# Substitutions in a minibinder against a glutaredoxin-like protein

The starting design was a 68-residue helical minibinder set against a glutaredoxin-like protein from Moesziomyces.

Target: MATKKGAFLTASIDTMIPSLRLLSAQTGRVFKLTLYTGTDCQLCDVMRNEIATAAQHVPLTLATYNIRDDSLDDVHYWRRKYQYDIPVLHLDGQEIFRHRLKAAELVAKLQHARNEK

Starting design: MREKIKKEIKKIVKRFYKSNRAEEYLYPKEVYYHAMDDLKALGLSKKEALELLKEAIEEFKKELKKAS

Modelled complex:
Amino acid sequence: MATKKGAFLTASIDTMIPSLRLLSAQTGRVFKLTLYTGTDCQLCDVMRNEIATAAQHVPLTLATYNIRDDSLDDVHYWRRKYQYDIPVLHLDGQEIFRHRLKAAELVAKLQHARNEK
Amino acid sequence: MREKIKKEIKKIVKRFYKSNRAEEYLYPKEVYYHAMDDLKALGLSKKEALELLKEAIEEFKKELKKAS
């Protein structure tokens, strides 16, 4: 019954795109968050501040994607999807919050995710 | 044509508000940047869009108070 081991390991490594591969290569659980944001967005600034507060309690990095930056290749897809909903926060490519967030909610969410094995 | 534009501006304000945003963020600059593509599609300059948004937002806020 060794086939189950190979599928678990190889599927995780071989099928991941470069940015997801970088995320999955991380050990010691530093949470990699992506914030879909926009220039001149006050709600986005508020959520960014809450994320910064949460970072004092849980190891995380924050990447931002500015849906108002026309120089980005796929920006029109994300702007159409999120223009009225930013800020939108993702963990490991999955949306976990949108619009508003309290730092305590994010800390609790990430601590729960860390306890899952 | 002008009435069509006003109707579309009111839809934009309502859509922004429905996205779970509190009334404290319902002001012309904030709505403008969220809806910039839609406003450009209506043929509005930034100045024209902000003026129409100001009027539509004030009307929308009055309607909210009446409904309460």
């Amino acid at each position: 019954m060794a086939t189950k081991k190979g599928a678990f390991l190889t599927a995780s490594i071989d099928t991941m795109i470069p940015s997801l591969r970088l995320l999955s290569a991380q050990t010691g659980r530093v949470f990699k968050l992506t914030l879909y944001t926009g220039t001149d967005c006050q709600l986005c600034d508020v959520m960014r501040n809450e994320i910064a507060t949460a970072a004092q309690h849980v190891p995380l990095t924050l990447a931002t994607y500015n849906i108002r930056d026309d120089s980005l290749d796929d920006v029109h897809y994300w702007r159409r999807k999120y223009q009225y909903d930013i800020p939108v926060l993702h963990l490991d490519g999955q949306e976990i919050f949108r619009h508003r967030l309290k730092a305590a909610e994010l800390v609790a969410k990430l601590q729960h995710a860390r306890n899952e094995k | 044509m002008r009435e069509k534009i006003k109707k579309e501006i009111k839809k934009i304000v309502k859509r922004f508000y429905k996205s779970n945003r509190a009334e404290e963020y319902l002001y012309p600059k904030e709505v403008y940047y969220h809806a910039m593509d839609d406003l450009k599609a209506l043929g509005l300059s930034k100045k024209e869009a902000l003026e129409l948004l100001k009027e539509a937002i004030e009307e929308f806020k009055k309607e909210l108070k009446k409904a309460s």

All structures and binding effects here were predicted by computation, not measured.

Binder helices 1 and 2 surrounded target Tyr84 with Ile12, Arg15, Ala35 and Asp38. Tyr25, in the loop between them, lay against target Gln42 and Leu43, and helix 2 also reached target Asp40, Arg68 and Arg79. Each mutant was made from and compared with the reference, the best design so far.

## Ala35→Met

Ala35, in helix 2, rested against target Tyr84. Predicted affinity with methionine was compromised. No reliable pose emerged, perhaps because the longer side chain lacked room.

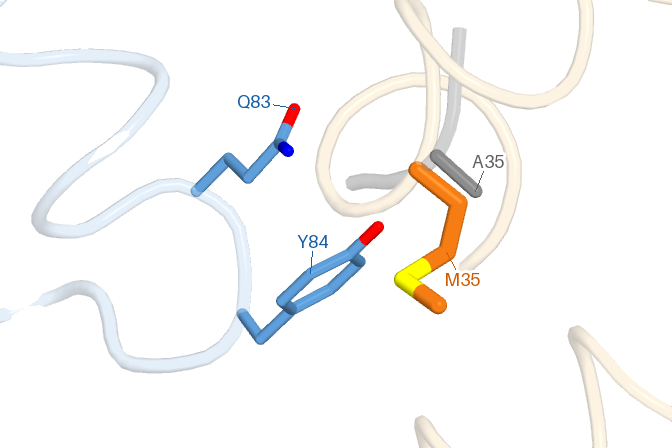
Ala35→Met near target Gln83 and Tyr84, with the old side chain gray, the new one orange and target residues blue. Dashes in these pictures mark polar contacts in a single prediction; the text counts only contacts that most of the models share.

## Ile12→Leu

Ile12, in helix 1, also leaned on target Tyr84. Leucine yielded a binder predicted to match the reference, and was not kept. It only grazed the tyrosine, suggesting some tolerance for looser packing here.

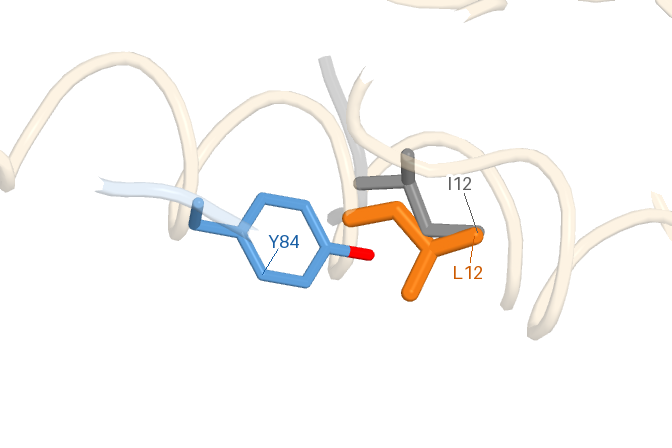
Ile12→Leu beside target Tyr84.

## Ile12→Ala + Lys29→Met

Ile12 met target Tyr84, while Lys29 in helix 2 brushed target Asp40. The pair was expected to weaken binding greatly. The mutant could not be placed reliably; lost hydrophobic cover for Tyr84 is one possible cause, but neither substitution was isolated.

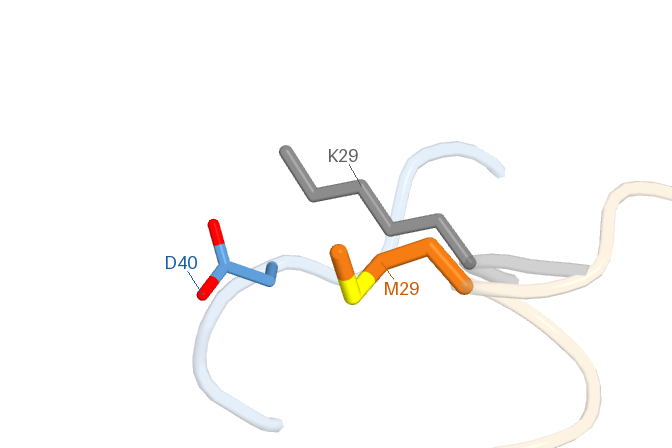
Lys29→Met near target Asp40, overlaid on the reference pose.

## Asn20→Gln

Asn20, at the end of helix 1, hydrogen-bonded through its backbone to target Arg100. With glutamine, the modelled interface was far more stable, and this mutant became the reference.

Gln20 kept that bond, packed against target Leu43 and His99, and hydrogen-bonded to the backbone of target Tyr84 and Ile86. One extra methylene apparently brought the amide within reach of these main-chain groups, which make good partners because they move little. Binder Ser19 and Glu30 also gained contacts.

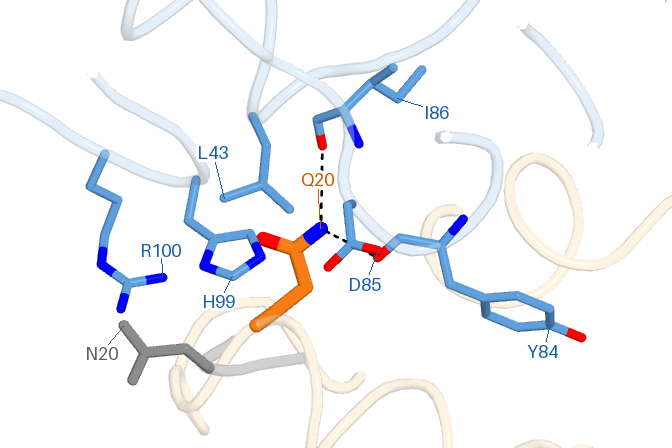
Asn20→Gln among target Leu43, Tyr84, Asp85, Ile86, His99 and Arg100.

## Tyr33→Asn

Tyr33, in helix 2, lay against target Asp40, and its backbone bonded to target Arg68. Asparagine greatly weakened predicted binding. No dependable pose remained; a small amide probably could not replace the ring's broad packing surface.

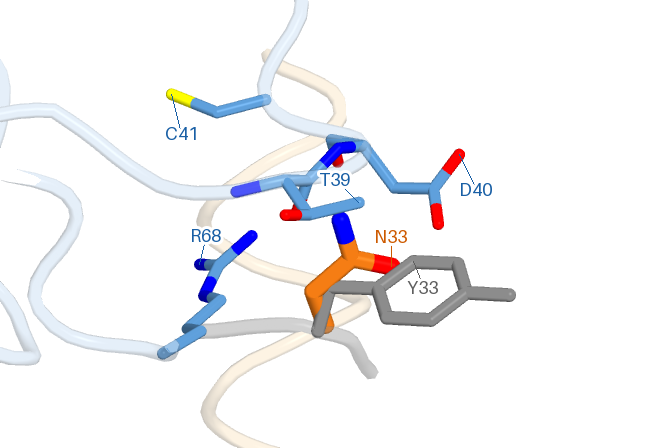
Tyr33→Asn overlaid on the reference pose, near target Thr39, Asp40, Cys41 and Arg68.

## Arg21→Met + Ala22→Arg

Both binder loop residues lightly touched target Arg100. If tested, this mutant should come out far behind the reference. Met21 made no lasting contact, Arg22 pressed against Arg100, and binder Tyr25 and Glu30 lost contacts with target Gln42. Repulsion between the arginines may have displaced the loop, though Met21 could also have contributed.

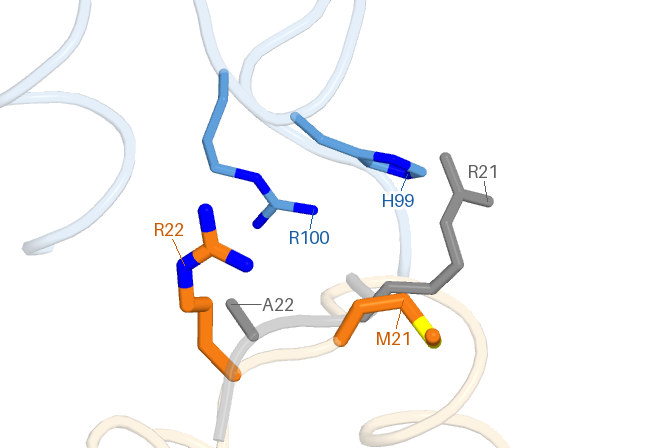
Arg21→Met + Ala22→Arg near target His99 and Arg100.

## Ala22→Arg + Ala35→Ile

Ala22 skimmed target Arg100, and Ala35 sat against target Tyr84. Predicted affinity was severely compromised. With no trustworthy pose, charge repulsion and crowding by the branched isoleucine both remained possible explanations.

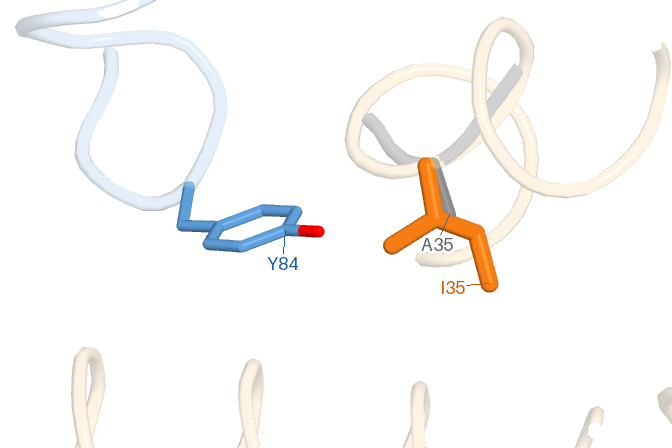
Ala35→Ile beside target Tyr84.

## Glu30→Asp

Glu30, in helix 2, packed against target Gln42 and Leu43 and hydrogen-bonded to their backbone. Aspartate yielded a looser binder in the prediction. It only grazed Gln42, probably being too short to reach the backbone amides. A new salt bridge from binder Asp37 to target Arg68 did not compensate.

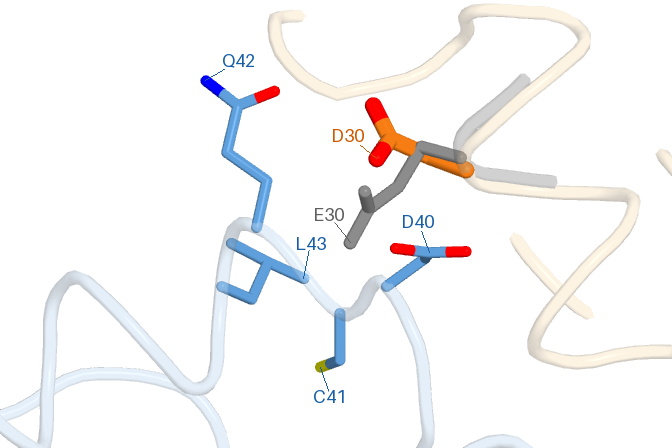
Glu30→Asp near target Asp40, Cys41, Gln42 and Leu43.

## Tyr33→Asn + Glu51→Lys

Tyr33 contacted target Asp40 and Arg68, whereas Glu51 in helix 3 had no regular target partner. The expectation was much weaker binding. The pose became uncertain, as with Tyr33→Asn alone, so losing the ring could have been sufficient.

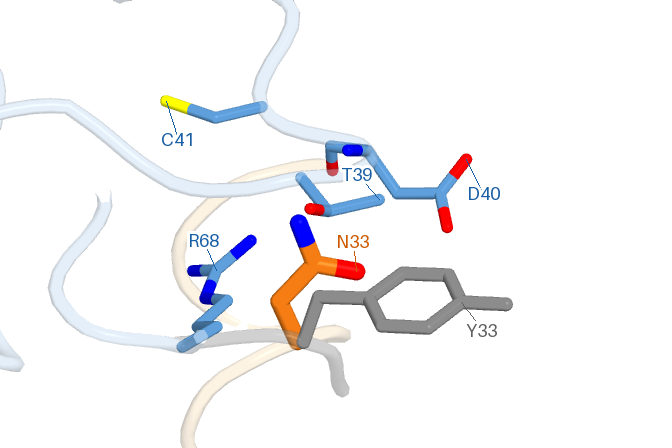
Tyr33→Asn near target Asp40 and Arg68, with the double mutant overlaid on the reference pose.

## Ser19→Ala + Ser68→Gln

Ser19, in helix 1, touched target Tyr84 and bonded through its backbone to target His99. Ser68, the binder's last residue, made no lasting contact. The computed interface was more stable, and both substitutions joined Gln20 in the new reference.

Ala19 preserved both contacts, and Gln68 remained unengaged. Binder Tyr33 gained a hydrogen bond to target Asp40, while His34 and Met36 engaged target Arg68. Alanine favors helices and has no hydroxyl to desolvate, which may have helped, but its effect was not isolated.

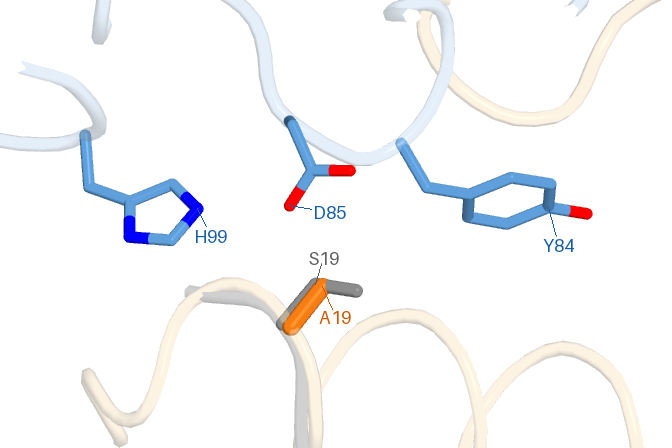
Ser19→Ala near target Tyr84, Asp85 and His99.

## Asp37→Glu

Asp37, in helix 2, now formed a salt bridge with target Arg68. Glutamate weakened predicted binding. It paired with target Arg79 instead, and the contacts just gained by Tyr33, His34 and Met36 disappeared. The longer acid may have shifted the helix as it changed partners.

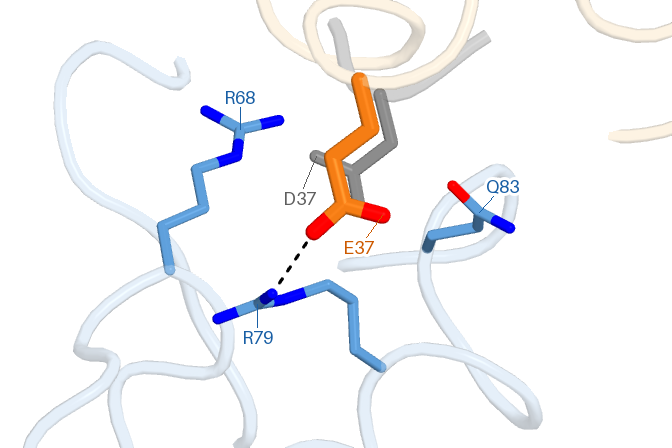
Asp37→Glu near target Arg68, Arg79 and Gln83.

## Arg15→Glu + Asp37→Glu

Arg15, in helix 1, lay along target Tyr84, and Asp37 paired with target Arg68. This mutant was predicted to fall far behind the reference. Glu37 again turned to target Arg79. Glu15 still touched Tyr84, but binder Ile12 and Phe16 no longer did, suggesting that the charge reversal added a penalty by unsettling helix 1.

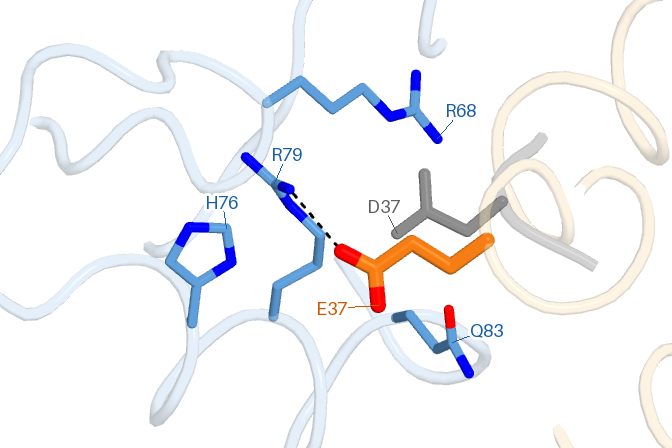
Asp37→Glu in the double mutant, near target Arg68, His76, Arg79 and Gln83.

## Tyr33→Lys

Tyr33 both packed against and hydrogen-bonded to target Asp40. Computed affinity with lysine was badly compromised. The binder adopted a different pose, with Lys33 against target Ala63. A complementary charge was apparently no substitute for the ring beside Asp40.

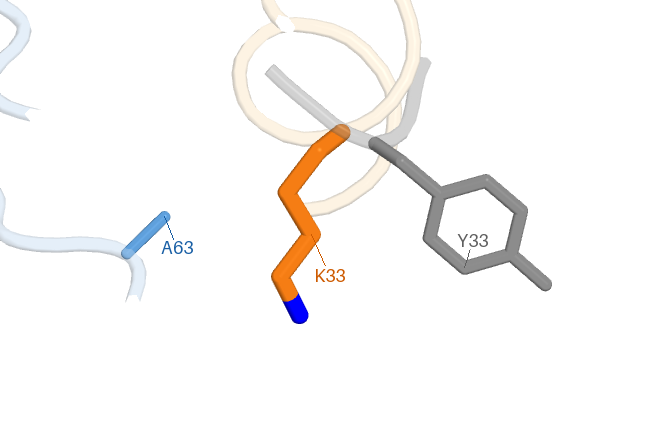
Tyr33→Lys near target Ala63, with the reference overlaid on the mutant's pose.

## Met36→Phe

Met36, in helix 2, rested on target Arg68. Phenylalanine was predicted to yield a far looser binder. No convincing pose was found; a rigid ring may not fit where flexible methionine did.

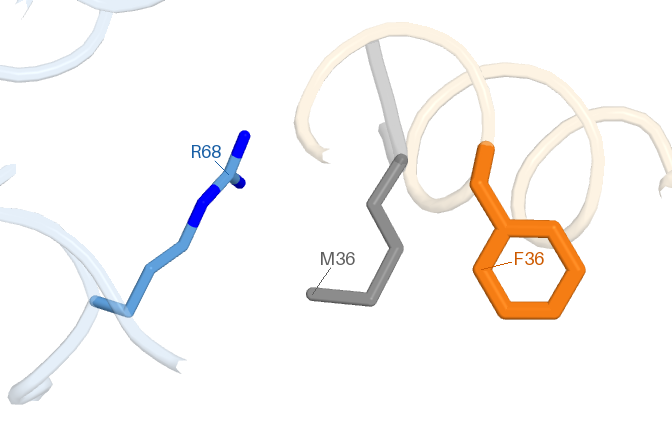
Met36→Phe beside target Arg68, overlaid on the reference pose.

## Ala35→Gln

Ala35 still abutted target Tyr84. Glutamine was expected to weaken binding sharply. As with methionine and isoleucine, the placement was uncertain, pointing to size rather than polarity as the likely problem.

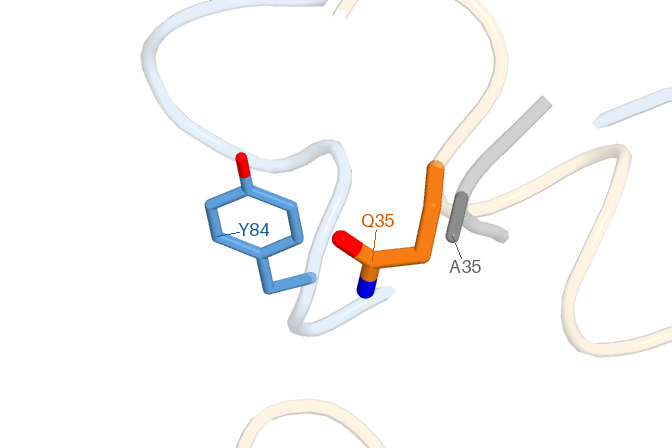
Ala35→Gln beside target Tyr84.

## Glu30→Tyr + Asp38→Glu

In helix 2, Glu30 held the backbone of target Gln42 and Leu43, and Asp38 hydrogen-bonded to target Tyr84. The modelled interface was far less stable. Both polar anchors may have been disturbed, but the pose was unreliable and their contributions could not be separated.

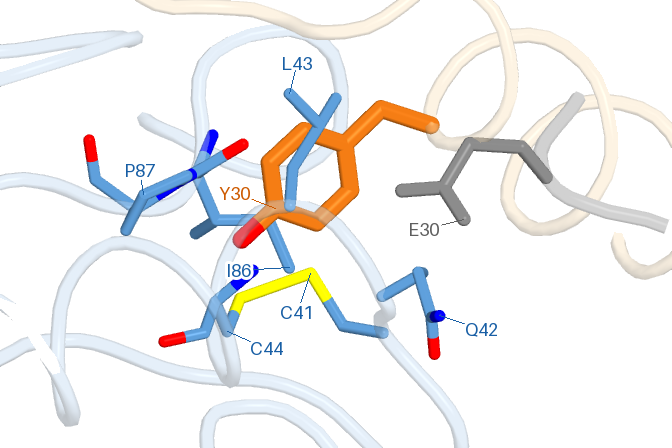
Glu30→Tyr overlaid on the reference pose, near target Cys41, Gln42, Leu43 and Ile86.

## Tyr27→Thr

Tyr27, in the binder loop, only brushed target Gln42. Threonine greatly weakened computed binding. No clear pose emerged, which so slight a contact does not explain; the ring may have supported the loop's shape.

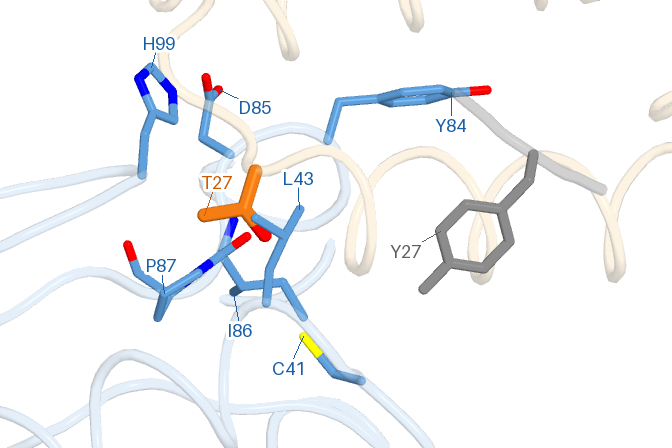
Tyr27→Thr overlaid on the reference pose, near target Leu43, Tyr84, Ile86 and His99.

## Phe16→Leu + Glu30→Ile

Phe16, in helix 1, flanked target Tyr84, while Glu30 bonded to target Gln42 and Leu43. In a test, this mutant should trail the reference by a wide margin. Leu16 still met Tyr84, but Ile30 had no stable contact, and binder Tyr33 and His34 lost or exchanged hydrogen bonds. Losing the carboxylate plausibly mattered, although leucine may have contributed.

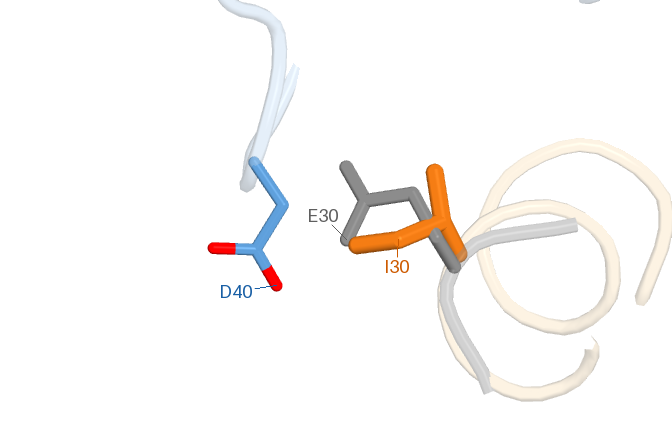
Glu30→Ile near target Asp40, with the reference overlaid on the mutant's pose.

## The final design and what the target wants

The best design carried Asn20→Gln + Ser19→Ala + Ser68→Gln. It had a confidently modelled interface and was predicted to bind far better than the start.

Final design: MREKIKKEIKKIVKRFYKAQRAEEYLYPKEVYYHAMDDLKALGLSKKEALELLKEAIEEFKKELKKAQ

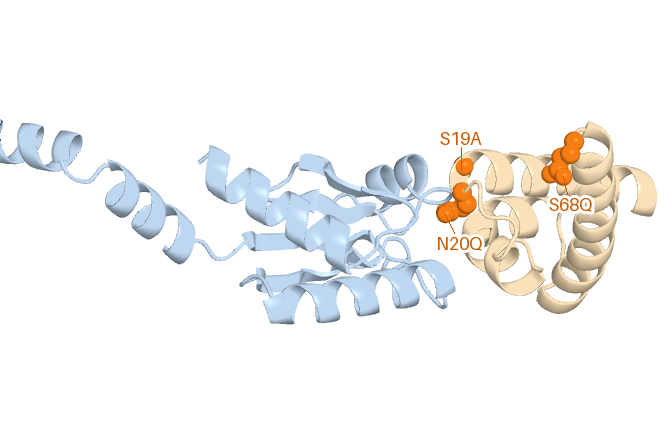
The final complex, with the target pale blue, the binder pale orange and the substituted side chains as orange spheres.

The predictions favored enclosing target Tyr84 with binder Ile12, Arg15, Phe16, Ala19, His34 and Ala35, with Asp38 supplying a hydrogen bond. Position 12 tolerated leucine, whereas position 35 did best kept small. They also favored polar side chains of matching reach: glutamine at 20 and glutamate at 30 for the target's backbone, and the shorter aspartate at 37 for target Arg68. Tyrosines at 27 and 33 and a flexible methionine at 36 were worth retaining.

The predictions argued against added bulk at 35, a rigid ring at 36, removal of those tyrosines, and changes in acid length at 30 or 37. Less certainly, since the evidence came from double mutants, they disfavored an acid at 15 and a positive charge at 22, beside target Arg100.